Target, a bacterial CobQ/CobB/MinD/ParA nucleotide binding domain-containing protein: MRKILVTNNKGGCGKSTLATNLSAYFANEGNYTALADYDEQRSSLSWLENRPDKFSNILSINGCTDGLKFLPKNVEWLVIDAPARASSKELTYLVNHVDTILVPVMPSPIDMQASSHYISELLSKSKIKNRKTKVALIANRVKENTIIFDELDDYLENYKIPYIATLRETHNYIKSFQKGIGIHEMPPYIAWKDWEQWEPLIEWLDNC

Starting design, a 78-residue minibinder: GLLEELEEYLAKKAKEFVKQWKKFMDRLDEDDLWKDPDGNYDGLNPEKYEKLFRKSLPKILAHEAAKFLKKAAEKAAQ

This is the structural model for those sequences.
Amino acid sequence: MRKILVTNNKGGCGKSTLATNLSAYFANEGNYTALADYDEQRSSLSWLENRPDKFSNILSINGCTDGLKFLPKNVEWLVIDAPARASSKELTYLVNHVDTILVPVMPSPIDMQASSHYISELLSKSKIKNRKTKVALIANRVKENTIIFDELDDYLENYKIPYIATLRETHNYIKSFQKGIGIHEMPPYIAWKDWEQWEPLIEWLDNC
Amino acid sequence: GLLEELEEYLAKKAKEFVKQWKKFMDRLDEDDLWKDPDGNYDGLNPEKYEKLFRKSLPKILAHEAAKFLKKAAEKAAQ
Repeated sequence: MRKILVTNNKGGCGKSTLATNLSAYFANEGNYTALADYDEQRSSLSWLENRPDKFSNILSINGCTDGLKFLPKNVEWLVIDAPARASSKELTYLVNHVDTILVPVMPSPIDMQASSHYISELLSKSKIKNRKTKVALIANRVKENTIIFDELDDYLENYKIPYIATLRETHNYIKSFQKGIGIHEMPPYIAWKDWEQWEPLIEWLDNC
Repeated sequence: GLLEELEEYLAKKAKEFVKQWKKFMDRLDEDDLWKDPDGNYDGLNPEKYEKLFRKSLPKILAHEAAKFLKKAAEKAAQ
């Protein structure tokens, strides 16, 4: 079972959007997939409730009420949508239950600085320091012609974690989220550029 | 050689796009309203969605070919 935590303590970073889209991708590829929502706003649970029956099933887990008690052993991919404001104990608990952590960030200097303490705390956890759990950054909601990537490169060098994907700001994520589907389940003529942006992320996950 | 590698790459990409298109068409709900690439809305029409896919597929494959050849040129310049 592959276990992925999607986490950041900064609002508007696209945490639930990334978690739901990952879950939809693996399910659409034919994998037995579960999505656990630990976010108190329950955006991932609402997305699962809206998911049409014609789309591949994703096992819904309310992490806040049940934790992972009812997670079947034959699940192939588990995606965890982290709490928006996880305590240090909650973060340690979730880190200890996963092999992979994805941190979506908005690529502005203000948003990167706002996330810096959280990223530093995350990197201090023993499973990550021991390299038992892999961590990567994803630039999310990137507008066309954004020129701040040089600043992002400097930031990443300080923390020595890989920056693996750039995901554009597009209405496609809003529309797919509202419909309970992922961008890989949208028509190719609408979403093919987004599929291309996801290729490095998917390849990185497969090689972990 | 390079032409054979390009053909194999494009065939794989085309197969992936056709596979996802077939899944979309099988899942199409009469209440779903998807804009064509030009941003026009014409209501739910399965034949229109097939036409949009056929119109877009050559553009997508041309983009993939350019991307493949750019990587090959970069590798040869090393």

The site on the target centers on a nonpolar patch formed by P187, P188, Y189, W192 and W195. Around it lie N28 and E29, the loop residues K54 and F55, and the acidic pair E196 and E199. The binder meets this surface with two helices and the loop between them.

All structures and outcomes here are computed from models of the interface, not measured. Each variant is compared with the parent sequence, the best design up to that point.

What does R27P do in the binder's first helix?

Prediction: It ranks far worse and is dropped. In the parent sequence, R27 hydrogen bonds to target N28 and rests against target K54 and F55. With proline, the binder cannot be placed reliably. Proline lacks arginine's reach and the backbone NH that a helix uses, so both lost contacts and helix distortion are plausible causes.

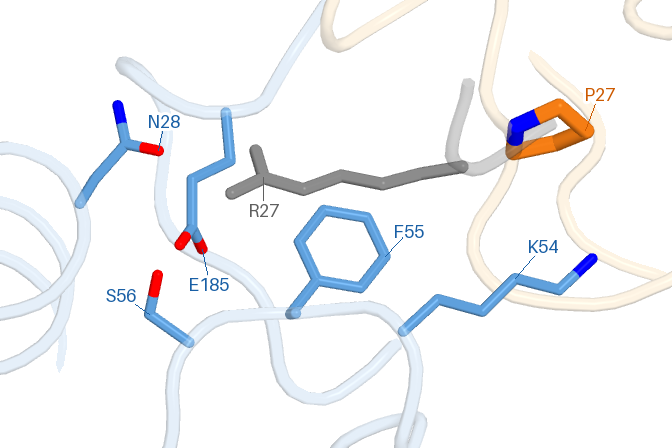
R27P laid onto the parent's pose near target N28, K54 and F55, with the old side chain gray, the new one orange and target residues blue. These views use one predicted model apiece and draw its polar contacts as dashes; the discussion ignores those that don't recur across predictions.

How does I60V, in the second helix, compare?

Prediction: This substitution is expected to enhance affinity. Valine is a methylene group smaller than isoleucine but still lies against target W192. Elsewhere, binder K19 and K23 gain salt bridges to target E29, while binder F17 loses target W195 and binder W34 loses target I190. The smaller side chain may let the helices settle differently. I60V enters the parent sequence.

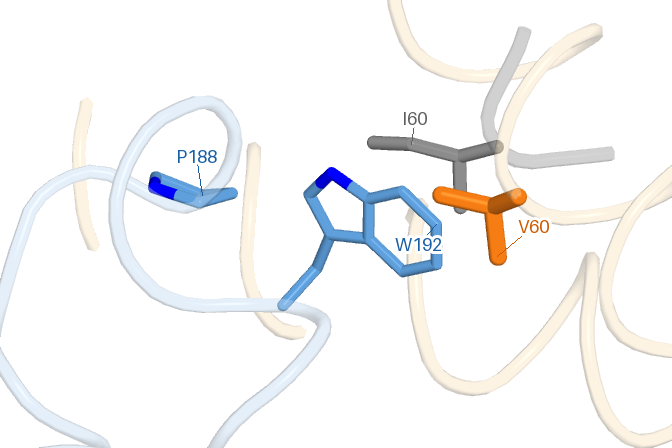
I60V beside target P188 and W192.

What follows from Y49M in the second helix?

Prediction: The variant ranks about level, and Y49 stays. Tyrosine only grazes target Y189 here, and methionine does the same, which suggests that the aromatic ring adds little. Binder F24 also loses its contact with Y189, at no evident cost.

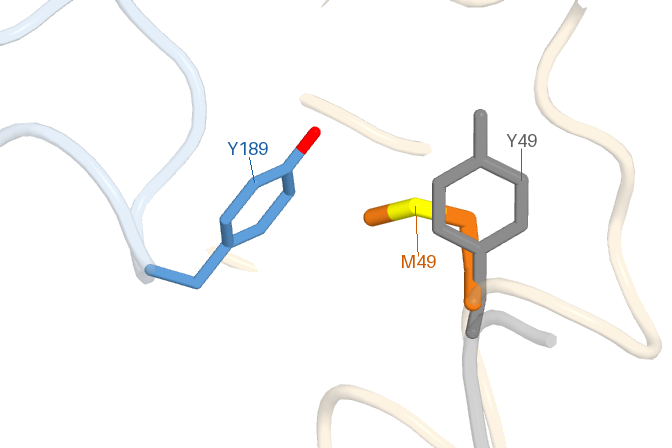
Y49M next to target Y189.

What happens with K19R/K59E, one substitution in each helix?

Prediction: The pair is predicted to boost binding. R19 keeps the salt bridge that lysine makes with target E29, and position 59 only brushes target W192 with either charge. Binder E16 trades a like-charge neighbor, target E199, for another, target E29. Arginine's broad guanidinium group may pair better with the carboxylate, but neither substitution is tested alone. Both are carried forward.

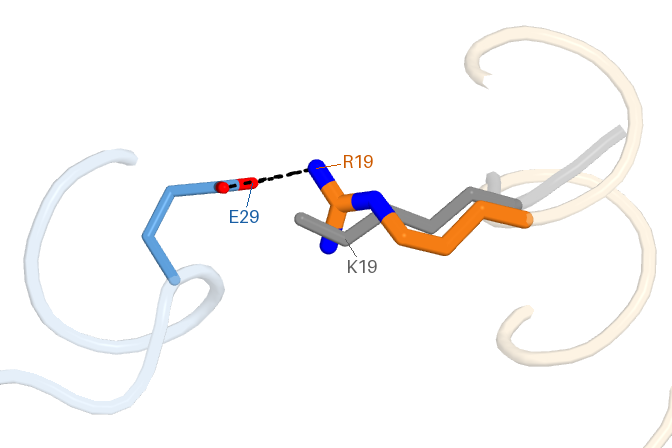
K19R with target E29.

How does Q20I/E59G fare?

Prediction: It scores far below the parent sequence and is set aside. Q20, in the first helix, hydrogen bonds to target N28 and E29 and leans on target W195, whereas E59 is at the fringe of target W192. No dependable bound arrangement emerges for the variant. An isoleucine side chain cannot form those hydrogen bonds, and glycine tends to loosen a helix, so either could be responsible.

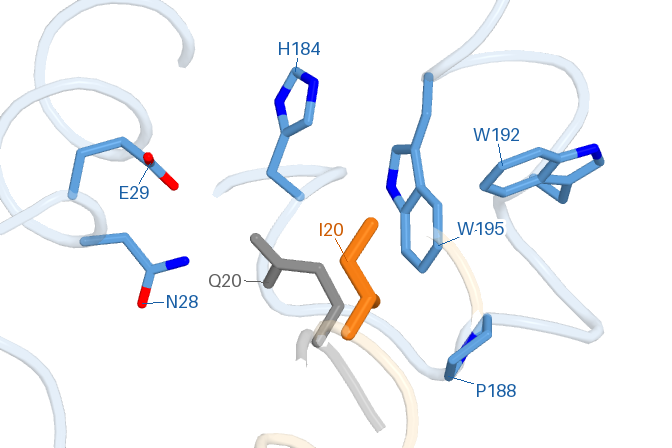
Q20I among target N28, E29, W192 and W195.

What is the effect of K13A in the first helix?

Prediction: Computed affinity is much lower, so K13 is retained. Lysine forms a salt bridge with target E199, while the short, uncharged alanine makes no lasting contact. Packing of binder W34 with target I190 and of binder Y49 with target Y189 also disappears. The missing charge pair is the likeliest cause.

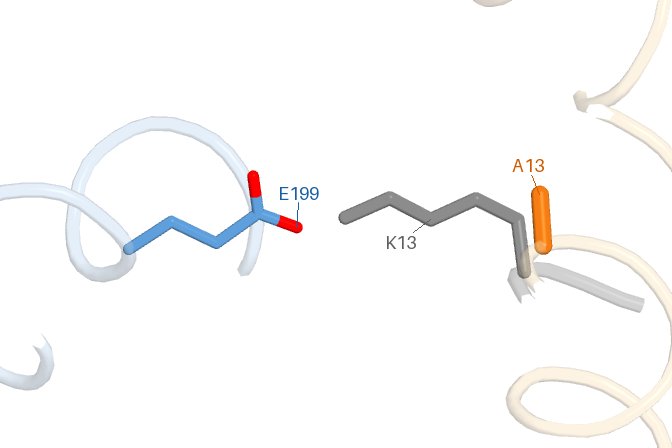
K13A opposite target E199.

What does D32E/D36A do in the binder's loop?

Prediction: Modelled binding is essentially unchanged, and the pair is not adopted. D32 forms a salt bridge with target K54, and D36 skims target Y189; neither replacement holds a contact. Binder S56 picks up Y189, which may compensate. The W34 and Y49 contacts lost with K13A vanish here too, supporting the idea that the salt bridge is what matters in that variant.

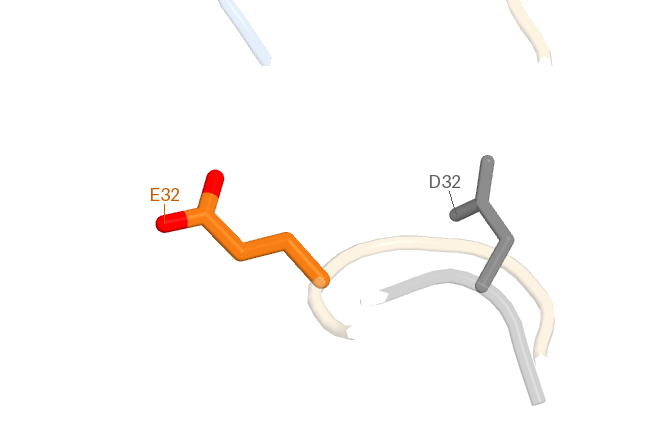
D32E, with the old binder laid onto the new pose and no target residue near enough to draw.

Where does Y49L rank?

Prediction: It ranks alongside the parent sequence, which keeps its tyrosine. Y49 now sits against target Y189, and leucine gives up that contact while binder S56 gains one with the same ring. Together with Y49M, this suggests that position 49 accepts other sizeable nonpolar side chains.

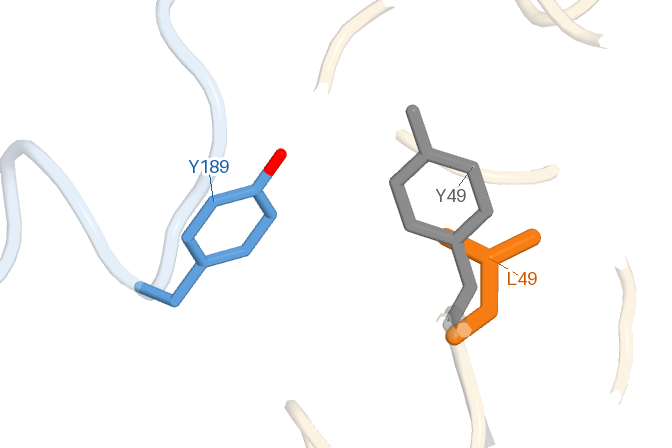
Y49L beside target Y189.

What comes of D32E/W34Y in the loop?

Prediction: Expected affinity is about the same, and neither substitution is kept. This time E32 preserves the salt bridge to target K54. W34 nestles among target K179, I181, M186, P187 and I190, whereas tyrosine makes no persistent contact. Binder S56 again reaches target Y189, but the contacts do not explain why so broad a loss is tolerated.

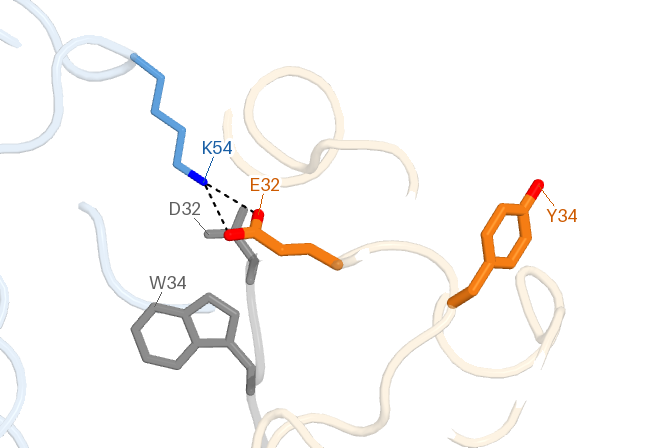
D32E/W34Y with target K54, the old binder laid onto the new pose.

How does the loop substitution D42V affect the design?

Prediction: It scores above the parent sequence. Aspartate has no consistent partner on the target, and valine lightly touches target Y189. New packing appears elsewhere, joining binder D29 to target K54, binder S56 to target Y189 and binder K67 to target E196, while binder F24 leaves Y189. Since valine's own contact is slight, the benefit may come from how the loop sits. D42V is carried forward.

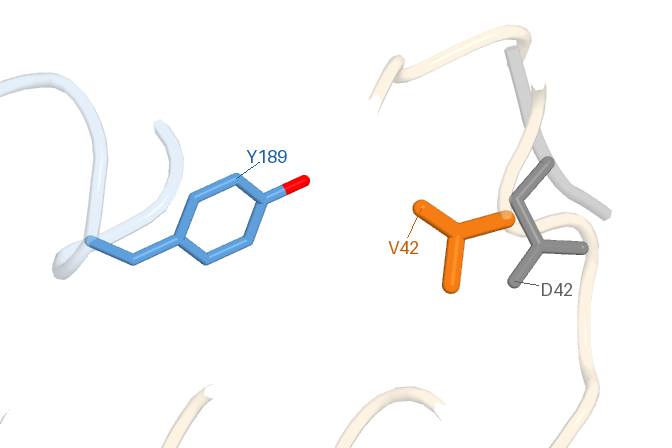
D42V near target Y189.

What about F24H/R27M in the first helix?

Prediction: This variant is expected to reduce affinity sharply and is discarded. Histidine covers target P187 and P188 as phenylalanine does, but is a more polar partner for proline rings. Methionine keeps the backbone hydrogen bond with target K54 and the packing with target F55, yet loses arginine's hydrogen bond to target N28. The salt bridge from binder K23 to target E29 also goes. The cost cannot be assigned to either substitution alone.

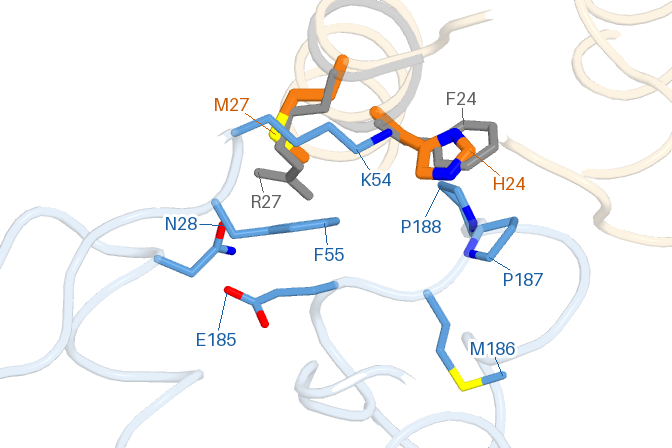
F24H/R27M with target N28, K54, F55, P187 and P188.

How does the second helix respond to E59P?

Prediction: The variant ranks much worse, so E59 remains. Glutamate has only a glancing contact with target W192, yet proline leaves the complex without a trustworthy model. With so little contact to lose, the probable cause is a disrupted helix next to binder V60 and a turn from binder H63, both of which face W192.

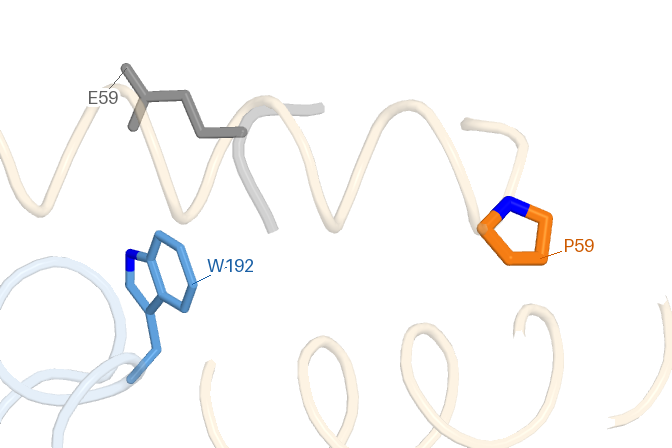
E59P laid onto the parent's pose beside target W192.

What does K23H change in the first helix?

Prediction: It is predicted to diminish binding greatly and is not taken up. K23 donates a hydrogen bond to the backbone of target N28 and forms a salt bridge with target E29. With histidine, the binder's placement becomes uncertain. Being shorter and mostly neutral, histidine probably cannot serve both partners.

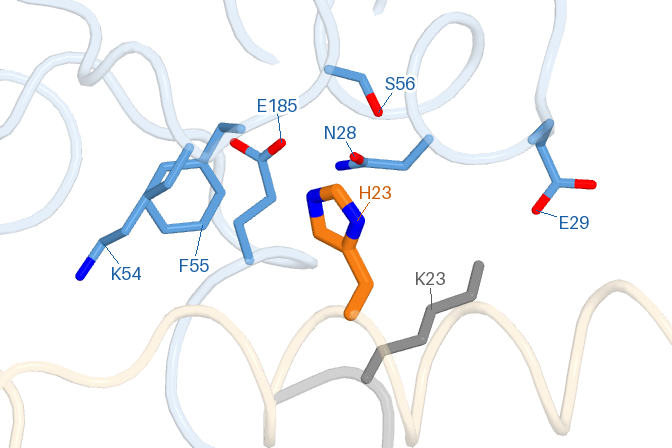
K23H near target N28, E29, K54 and F55.

How does W21Y, in the same helix, compare?

Prediction: It scores far below the parent sequence, and W21 stays. Tryptophan lies across target P188 and Y189, while the tyrosine variant yields no well-defined complex. The large indole ring likely fills this nonpolar surface in a way that a smaller ring with a hydroxyl cannot.

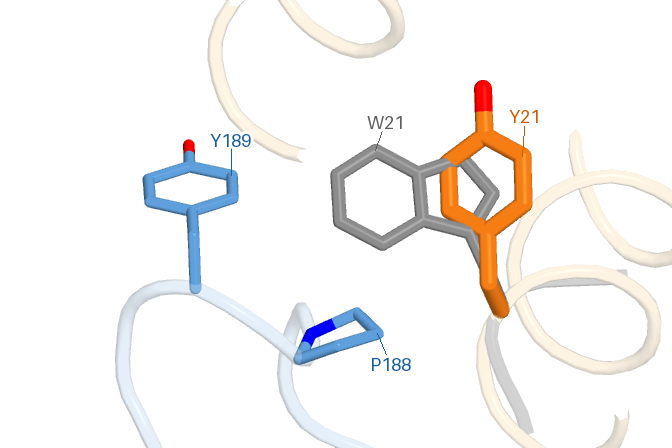
W21Y against target P188 and Y189.

What is the outcome of H63F in the second helix?

Prediction: The ranking hardly moves, and H63 is kept. Both rings rest against target W192 and E196, but only histidine hydrogen bonds to E196. Meanwhile binder K67 loses its packing with E196 and gains a salt bridge to target E199. Either ring packing is the main job of position 63, or the new charge pair offsets the lost bond.

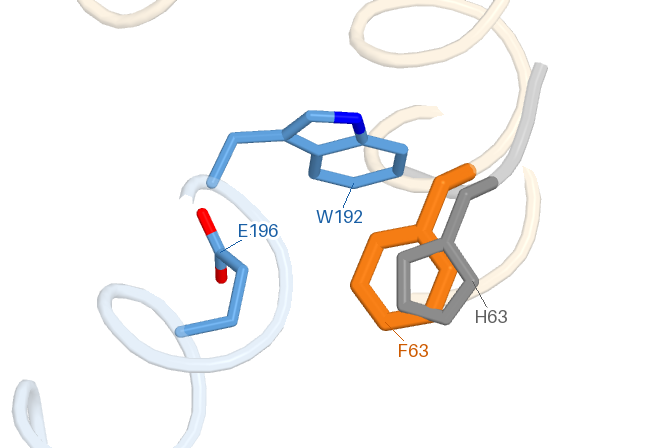
H63F with target W192 and E196.

What happens with R27L/E59W?

Prediction: Modelled affinity is far lower, and the pair is left behind. Leucine still touches target F55 and reaches target K179 and I181, but the hydrogen bonds to target N28 and K54 are gone. Tryptophan presses against target P188 and W192. The binder shifts, losing the salt bridges from its K13 to target E199 and its R19 to target E29. The new nonpolar contacts seem to come at the expense of the polar network, though either substitution could drive the move.

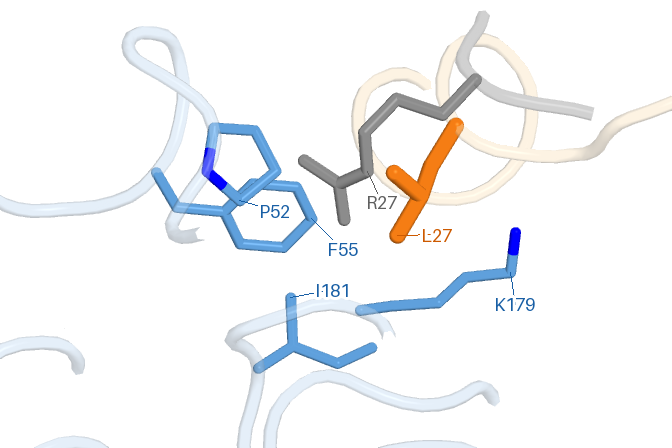
R27L with target P52, F55, K179 and I181, the old binder laid onto the new pose.

The best design overall carries K19R/D42V/K59E/I60V, ranks far better than the start and has a confidently predicted interface.

Its sequence: GLLEELEEYLAKKAKEFVRQWKKFMDRLDEDDLWKDPDGNYVGLNPEKYEKLFRKSLPEVLAHEAAKFLKKAAEKAAQ

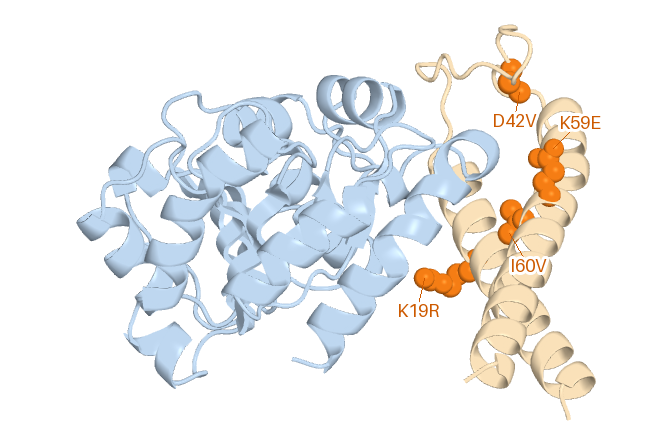
The whole final complex, with the target pale blue, the binder pale orange and the side chains that differ from the start as orange spheres.

What does this target want from a binder?

The predictions favor a first helix that combines large aromatic rings with long, positively charged side chains. Binder F17, W21 and F24 cover the nonpolar patch around target P188, and at position 21 even tyrosine is a poor substitute. Around them, binder K13 pairs with target E199, R19 and K23 pair with target E29, and K23 and R27 hydrogen bond to target N28. Single substitutions support the lysines at 13 and 23. The case for the side chains of Q20, F24 and R27 is less direct, resting on paired substitutions or proline.

On the second helix, the predictions prefer valine to isoleucine at position 60, against target W192, and accept either histidine or phenylalanine at 63. Binder position 49 and loop positions 32, 34 and 36 tolerate the substitutions tried, and valine ranks above aspartate at 42. The predictions weigh against proline in either helix, even where the side chain contributes little contact, and against giving up the first helix's salt bridges and hydrogen bonds for nonpolar packing.